# Substitutions in a Minibinder Against a PadR Family Regulator

The starting design is a helical minibinder of 72 residues, directed against a bacterial transcriptional regulator of the PadR family. Modelling gives it no dependable position on this target, so none of its contacts can be assigned at the outset. All structures and binding effects described here are computed, not measured.

Target sequence: MEGDLLKGHLDAIVLAALAGEAAHGYAVIEAIRRRSGGVFNLPEGTVYPALHRLEKAGAVNSDWTTAPSGRRRRVYTLTPQGRAALDRHRDVWRAFAEAVERVMADAGDGGGNGGGVADQPPPAAGAP

Starting design: MSPLETIKIGFKRIKDPKEFAAFAIETVAKHGDKMNFEEIGQVVYLLKEKGLGDEEFHEIADRLFEAWSKAQ

Predicted starting complex, target first:
Amino acid sequence: MEGDLLKGHLDAIVLAALAGEAAHGYAVIEAIRRRSGGVFNLPEGTVYPALHRLEKAGAVNSDWTTAPSGRRRRVYTLTPQGRAALDRHRDVWRAFAEAVERVMADAGDGGGNGGGVADQPPPAAGAP
Amino acid sequence: MSPLETIKIGFKRIKDPKEFAAFAIETVAKHGDKMNFEEIGQVVYLLKEKGLGDEEFHEIADRLFEAWSKAQ
């Protein structure tokens, strides 16, 4: 279930993790876990190939850097193309989520009073 | 034998985590063009299971990813 819900959104979530600042792959994984409240505990085997796909698409750049320990790390940065892709995804998602919520609210209880399907008028015909 | 199967055999045979990591990277550098997204993910999982320290693991994962990308 979680994998299916994430499908189609993984790239955007990875881009979002880079939107604040450049990060090495571990920091991306941790940012996603932390910002999702632990809902997305994504394995390295999922995130690293996504970073590669995004880099090939021009949405992410990367360079080697040296950590204070002396070990090399690859640092990933969001490109202007990647930010545009992220923004488009967020807009589409927001519109979708609002539509879903409107449908669910109409099937819902009408708030704190528990309410039933009250005396609403019949829905207008689908005519434009 | 697939490159993933070769790496899995190496995982069982090579006890030293650093030696296994070098073996995995070399195998991917040579044969990674025959590996897909899911398979490279499994290699990263094996590297994590081998017991490298966190910082070393992430450097090795970056090197594995780079080798795989170049082999494509």

Each mutant is made from the current lead, the best design up to that point, and is compared with it. Mutations always refer to the binder, and target residues are identified as such.

## 1. Mutant G41->K

G41->K puts a long, positively charged side chain in helix 3, in place of a glycine with no assignable partner. The mutation is predicted to impair binding and is not kept. The mutant has no reliable placement either, so contacts cannot explain the loss.

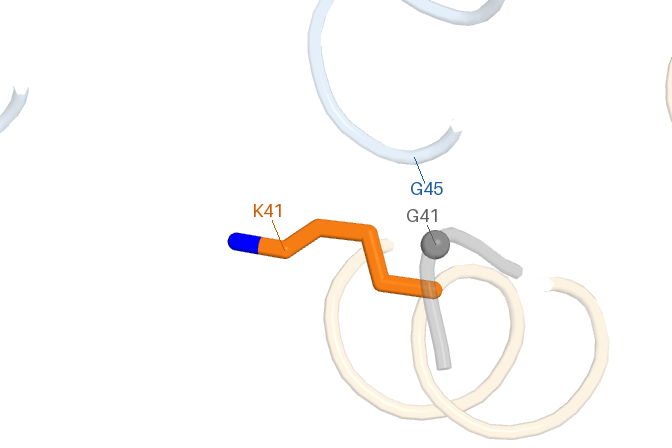
G41->K near target G45, with the old residue in gray, the new side chain in orange and the target in blue. Throughout, dashed lines are the polar contacts of just the one model drawn; some don't hold up in repeat predictions, and the text doesn't count them.

## 2. Mutant F65->Y/W68->N

F65->Y/W68->N alters two aromatic residues of helix 4 whose contacts are unknown, adding a hydroxyl to one and reducing the other to a small amide. The pair is predicted to be tolerated, without gain, and the starting design remains the current lead. The binding geometry is still unresolved.

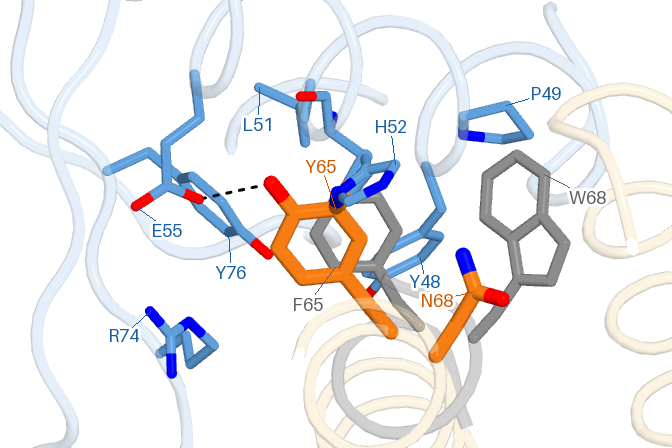
F65->Y/W68->N among target residues including Y48, P49, H52, R74 and Y76.

## 3. Mutant E56->G/E59->R

E56->G/E59->R removes one acidic side chain from helix 4 and reverses the charge of another, neither having a defined partner. The mutant underperforms in silico and is set aside. Its position is uncertain, and although glycine may weaken the helix, that effect cannot be separated from the change in charge.

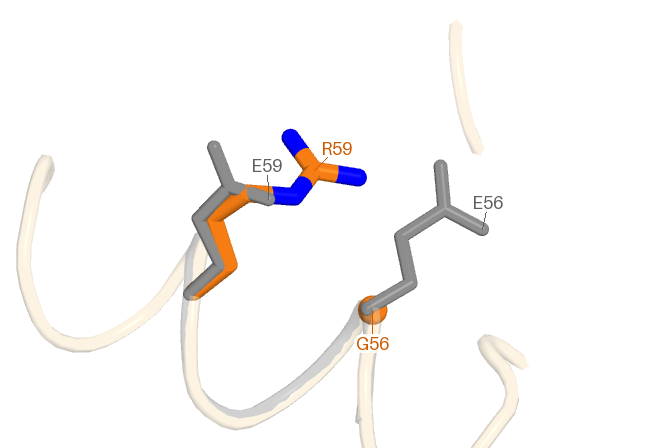
E56->G/E59->R, with the old binder laid onto the new pose and no target residue near enough to draw.

## 4. Mutant H58->F/D62->N

H58->F/D62->N makes a polar ring nonpolar and neutralizes a carboxylate one turn along helix 4. What the original residues touch is undetermined. Together the mutations are predicted to be damaging, and both are dropped. No trustworthy interface emerges from which to apportion the loss.

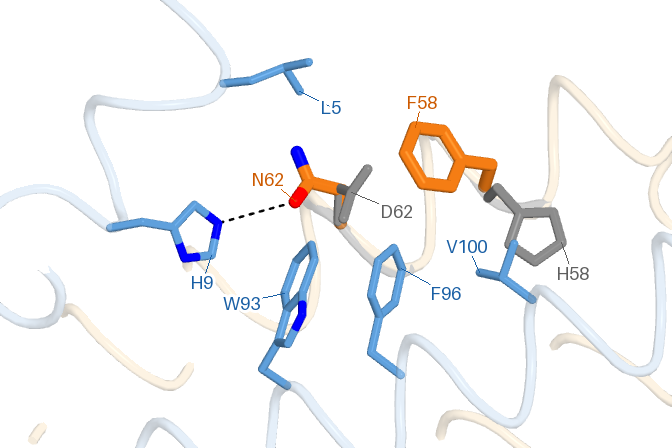
H58->F/D62->N with target L5, H9, W93, F96 and V100, the old binder superimposed on the new pose.

## 5. Mutant H58->M

H58->M exchanges the same histidine, still without known contacts, for a flexible thioether. This is predicted to destabilize the complex, so histidine stays. The single mutation suggests that something about the imidazole ring is useful, but the modelled placement is too uncertain to say what.

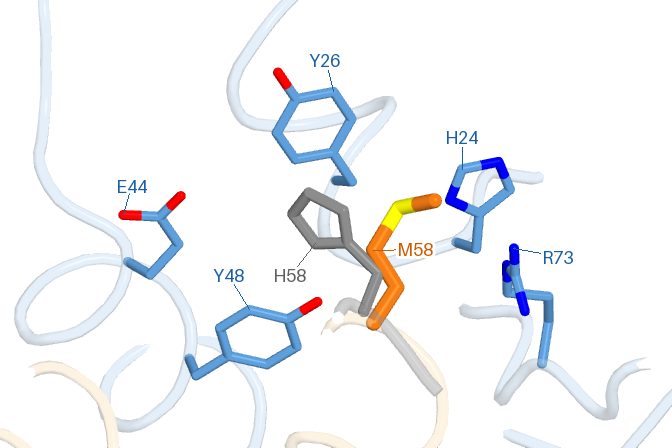
H58->M beside target H24, Y26, E44, Y48 and R73.

## 6. Mutant E59->D/R63->M

E59->D/R63->M shortens an acid and replaces a basic residue with a hydrophobic one, at helix 4 positions with no established partners. The combination underperforms the current lead in silico and is discarded. Without a settled binding mode, the cause remains open.

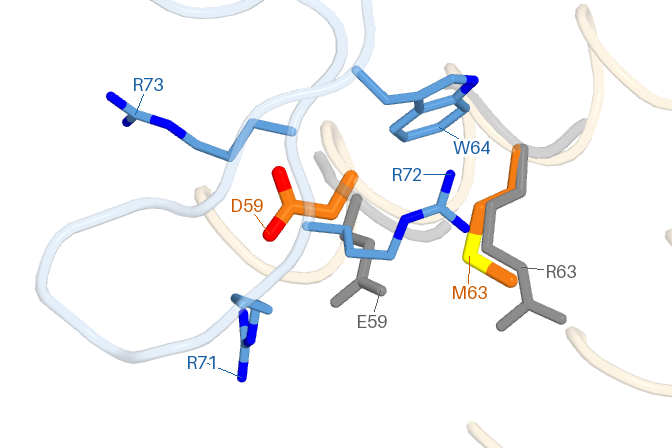
E59->D/R63->M with target W64, R71, R72 and R73.

## 7. Mutant G41->S

G41->S gives the helix 3 glycine, whose surroundings on the target are undefined, a small hydroxyl-bearing side chain. Serine is predicted to be tolerated but offers no advantage, and glycine is retained. The complex remains poorly defined. Comparison with lysine suggests that this position accepts a small neutral residue more readily than a long charged one.

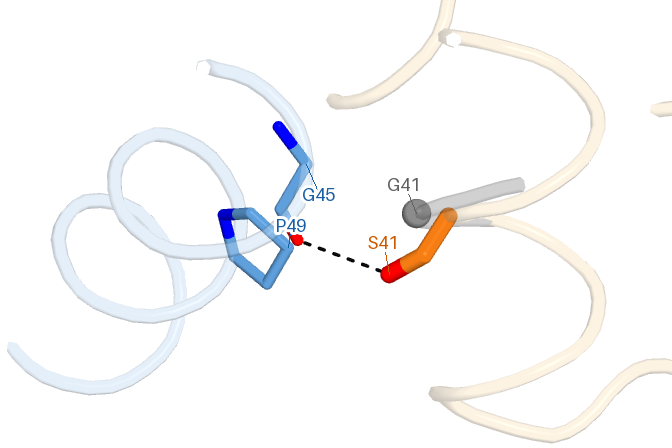
G41->S near target G45 and P49.

## 8. Mutant D62->W/W68->N

D62->W/W68->N installs an indole at one helix 4 position and removes one from another, with no contacts assignable to either original residue. The pair is predicted to impair binding and is not carried forward. The mutant also lacks a credible placement, leaving no structural explanation.

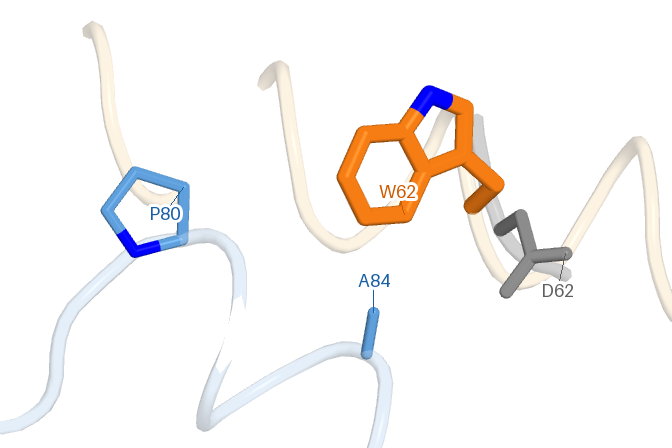
D62->W in the double mutant, with target P80 and A84 and the old binder laid onto the new pose.

## 9. Mutant D62->W

D62->W now stands alone, replacing an aspartate of unknown contacts while W68 is left intact. It is predicted to be damaging, and the starting design is still the current lead. Position 62 is therefore sensitive in its own right, although the uncertain geometry cannot distinguish lost charge from added bulk.

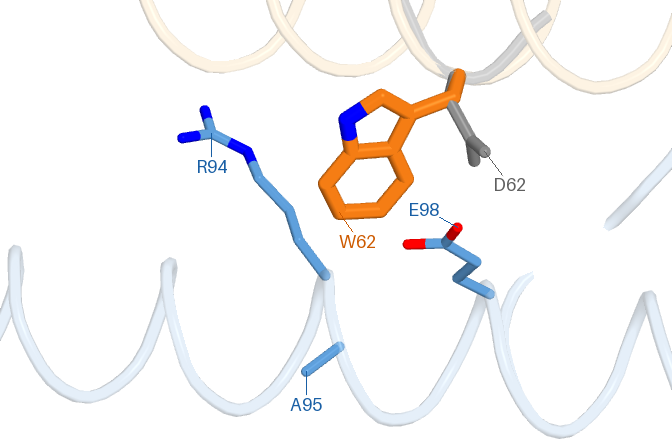
D62->W with target R94, A95 and E98, the old binder overlaid on the new pose.

## 10. Mutant Y45->N

Y45->N replaces a large aromatic residue of helix 3, with no defined partner, by a short polar amide. The mutation is predicted to stabilize the complex greatly, and this mutant becomes the current lead.

The binder now has an interpretable position, with helices 3 and 4 against the target, and its N45 forms a hydrogen bond to the backbone of target G45. Because glycine has no side chain, a partner helix can approach it closely. A plausible inference is that tyrosine obstructs this approach while asparagine permits it.

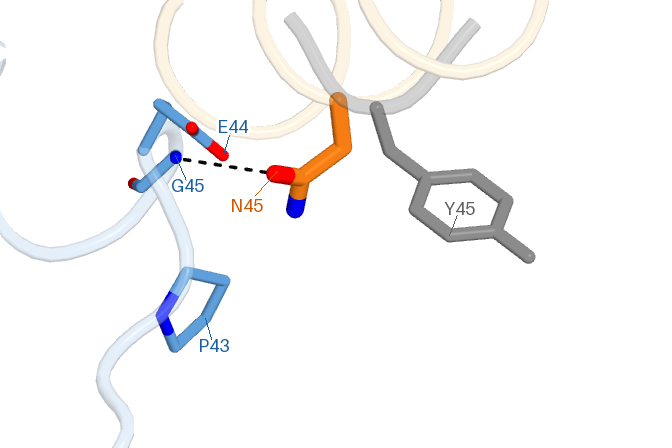
Y45->N facing target P43, E44 and G45.

## 11. Mutant F37->E/K48->A

F37->E/K48->A changes both ends of helix 3. In the current lead, F37 rests against target P49, H52 and R53, while binder K48 lies along target E44 and forms a salt bridge with it. The mutant is predicted to destabilize the complex and is not adopted.

Binder E37 keeps contact with target P49 and pairs with target R53, but no longer meets target H52. Binder A48 scarcely reaches target E44. Lost packing at either site could outweigh the new salt bridge.

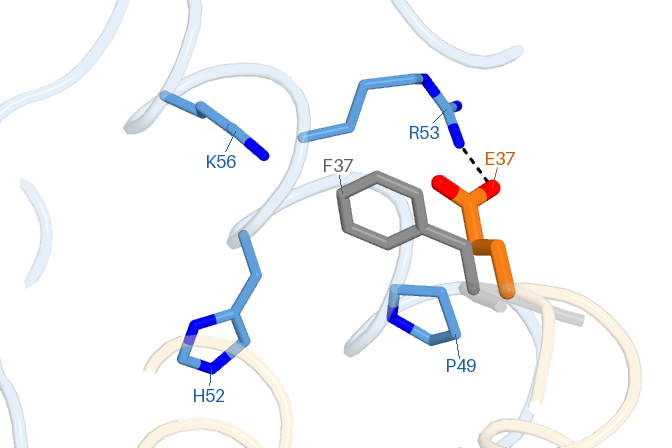
F37->E, from the pair with K48->A, beside target P49, H52, R53 and K56.

## 12. Mutant H58->F

H58->F replaces a histidine that nestles among target Y26, E44 and Y48 and hydrogen-bonds to the last of these. The mutation is predicted to impair binding severely, so H58 is retained.

Phenylalanine touches the same residues but cannot make the hydrogen bond. The site thus appears to need polar chemistry as well as packing, which agrees with the earlier loss on introducing methionine.

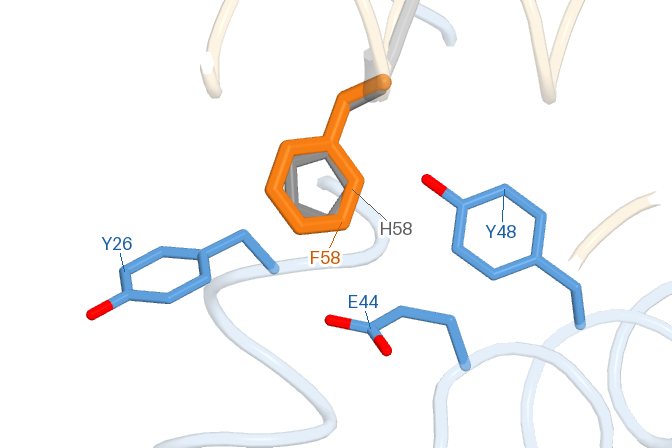
H58->F among target Y26, E44 and Y48.

## 13. Mutant F37->E/D54->V

F37->E/D54->V introduces an acid in helix 3 and removes one from helix 4. Binder F37 contacts target P49, H52 and R53, whereas binder D54 has no persistent partner. The pair is predicted to be advantageous, and both mutations join N45 in the current lead.

Binder E37 again meets target P49 and forms a salt bridge with target R53, and binder V54 adds nonpolar contact with the ring of target Y26. Since mutant 11 shares F37->E, the opposite outcomes point to keeping K48, gaining V54, or both. Whether the glutamate itself helps is unresolved, as it is never tested alone.

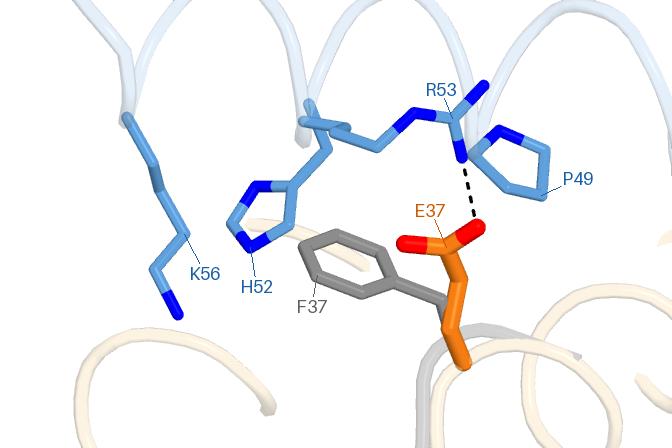
F37->E, from the pair with D54->V, beside target P49, H52, R53 and K56.

## 14. Mutant F65->M

F65->M substitutes a flexible hydrophobic chain for a rigid ring in helix 4 that lies against target Y48, P49 and H52. The mutant outperforms the current lead in silico and takes its place.

Methionine covers the same patch. Elsewhere, binder S69 gains a hydrogen bond to target H52, and binder H58 loses its contact with target E44. The more adaptable side chain may let helix 4 settle differently on the surface.

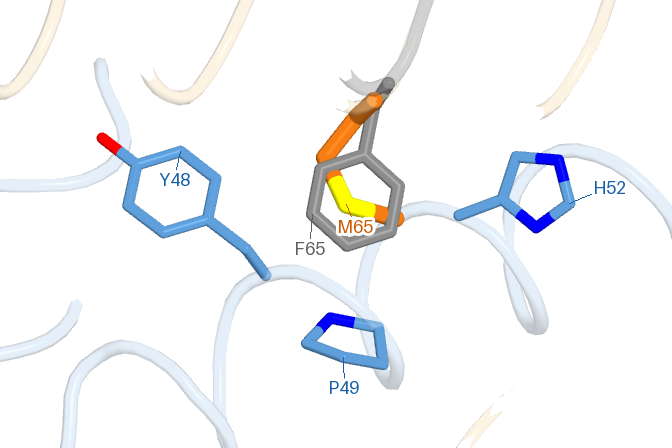
F65->M against target Y48, P49 and H52.

## 15. Mutant M65->L

M65->L places a branched side chain where methionine spans target Y48, P49 and H52. Leucine is predicted to be tolerated, with no benefit, and methionine is kept.

Binder L65 still meets target Y48 and H52, but its contact with target P49 disappears, as does the bond from binder S69 to target H52. Neither interaction therefore seems essential. The advantage over phenylalanine may instead lie in the smaller, nonaromatic shape that leucine and methionine share.

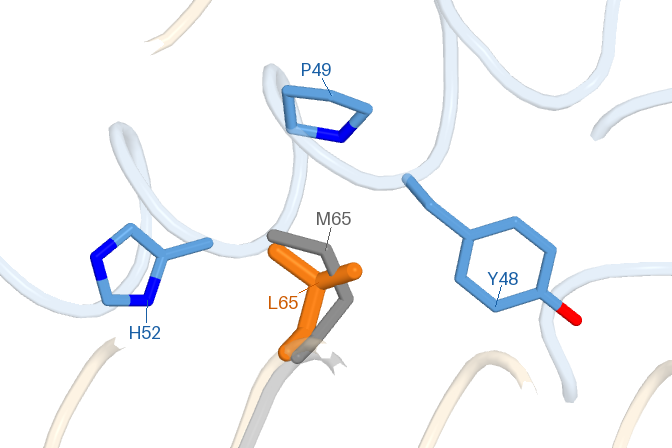
M65->L with target Y48, P49 and H52.

## 16. Mutant W68->Y

W68->Y reduces the size of an aromatic residue that leans on target H52 near the end of helix 4. Predicted binding is essentially unchanged, and the current lead stands.

Tyrosine preserves that contact, while binder I40 comes to touch target P49 and binder M65 ceases to. Either ring seems adequate here, and the small shifts in packing may offset each other.

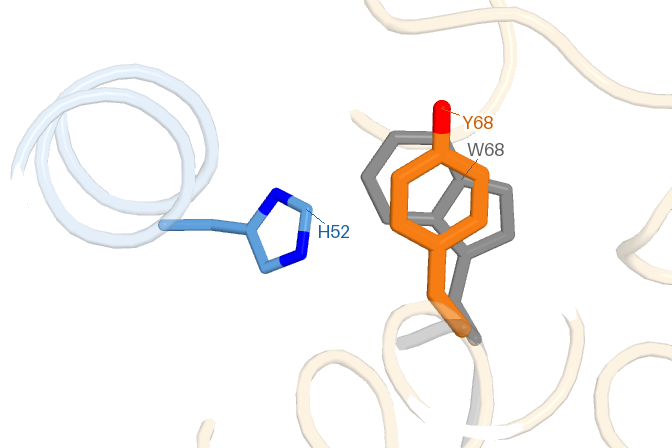
W68->Y next to target H52.

## 17. Mutant N45->K/F57->Y

N45->K/F57->Y changes the asparagine bonded to the backbone of target G45, together with a helix 4 phenylalanine that rests on target E44. The mutant performs on a par with the current lead in silico and does not replace it.

Binder K45 finds no lasting partner, and binder Y57 stays on target E44. Contacts also appear between binder I40 and target P49, and between binder H58 and target E44. These may compensate for the missing hydrogen bond, but the result also suggests that Y45->N helps largely by removing the tyrosine ring. Lysine, though long, can presumably bend away.

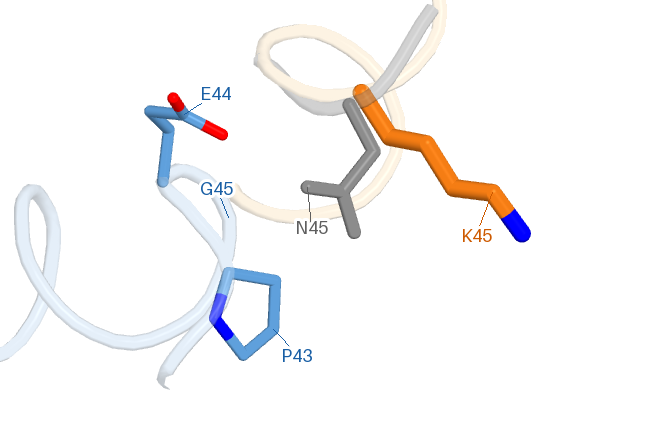
N45->K near target P43, E44 and G45.

## 18. Mutant N45->D/K48->L

N45->D/K48->L makes helix 3 more negative, altering both the amide that bonds to target G45 and the lysine that pairs with target E44. The combination is predicted to be tolerated, and the current lead is unchanged.

Binder D45 maintains the backbone hydrogen bond despite lying near the like charge of target E44. Binder L48 packs against that glutamate without a salt bridge. Set beside the alanine of mutant 11, this suggests that bulk matters more than charge at position 48, although neither substitution is isolated.

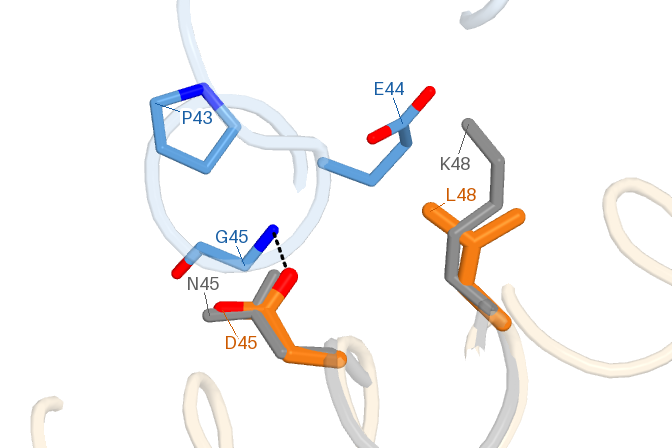
N45->D/K48->L with target P43, E44 and G45.

## The resulting design and the preferences of the target

The best design overall is mutant 14, which carries F37->E/Y45->N/D54->V/F65->M. It far outperforms the starting design in silico, and its interface is predicted with confidence.

Final sequence: MSPLETIKIGFKRIKDPKEFAAFAIETVAKHGDKMNEEEIGQVVNLLKEKGLGVEEFHEIADRLMEAWSKAQ

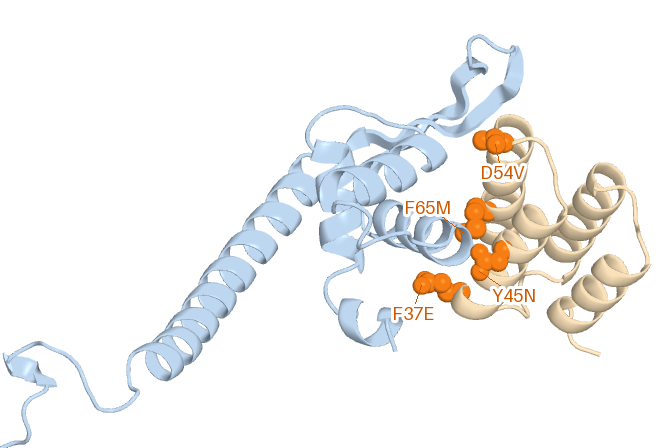
The whole final complex, with the target in pale blue, the binder in pale orange and the side chains that differ from the start as orange spheres.

The predictions favor a binder that lays helices 3 and 4 over the target helix running through E44 to R53. The largest gain comes at binder position 45, opposite target G45, where asparagine serves well and tyrosine is to be avoided. Aspartate and lysine are tolerated there in double mutants. Position 48 appears to need enough side chain to reach target E44, as lysine and leucine have, and glutamate at position 37 can pair with target R53.

On helix 4, the clearest preference is for histidine at position 58, hydrogen-bonded to target Y48, over phenylalanine or methionine. Nonpolar packing flanks it, with valine at position 54 on target Y26 and methionine or leucine at position 65 on target Y48 and H52. Position 68 accepts tryptophan or tyrosine.

Acidic residues complete the modelled interface along the target's strands. Binder E56 and E59 pair with target R71, binder E66 engages target W64 and R74, and binder D62 hydrogen-bonds to target Y76 and the backbone of target R74. Mutants that alter E56, E59 or D62 all fare worse, though in a background of uncertain geometry and with only D62 tested alone. On balance, the predictions favor keeping these carboxylates, avoiding tryptophan at position 62, and preserving histidine at 58 alongside a nonaromatic polar residue at 45.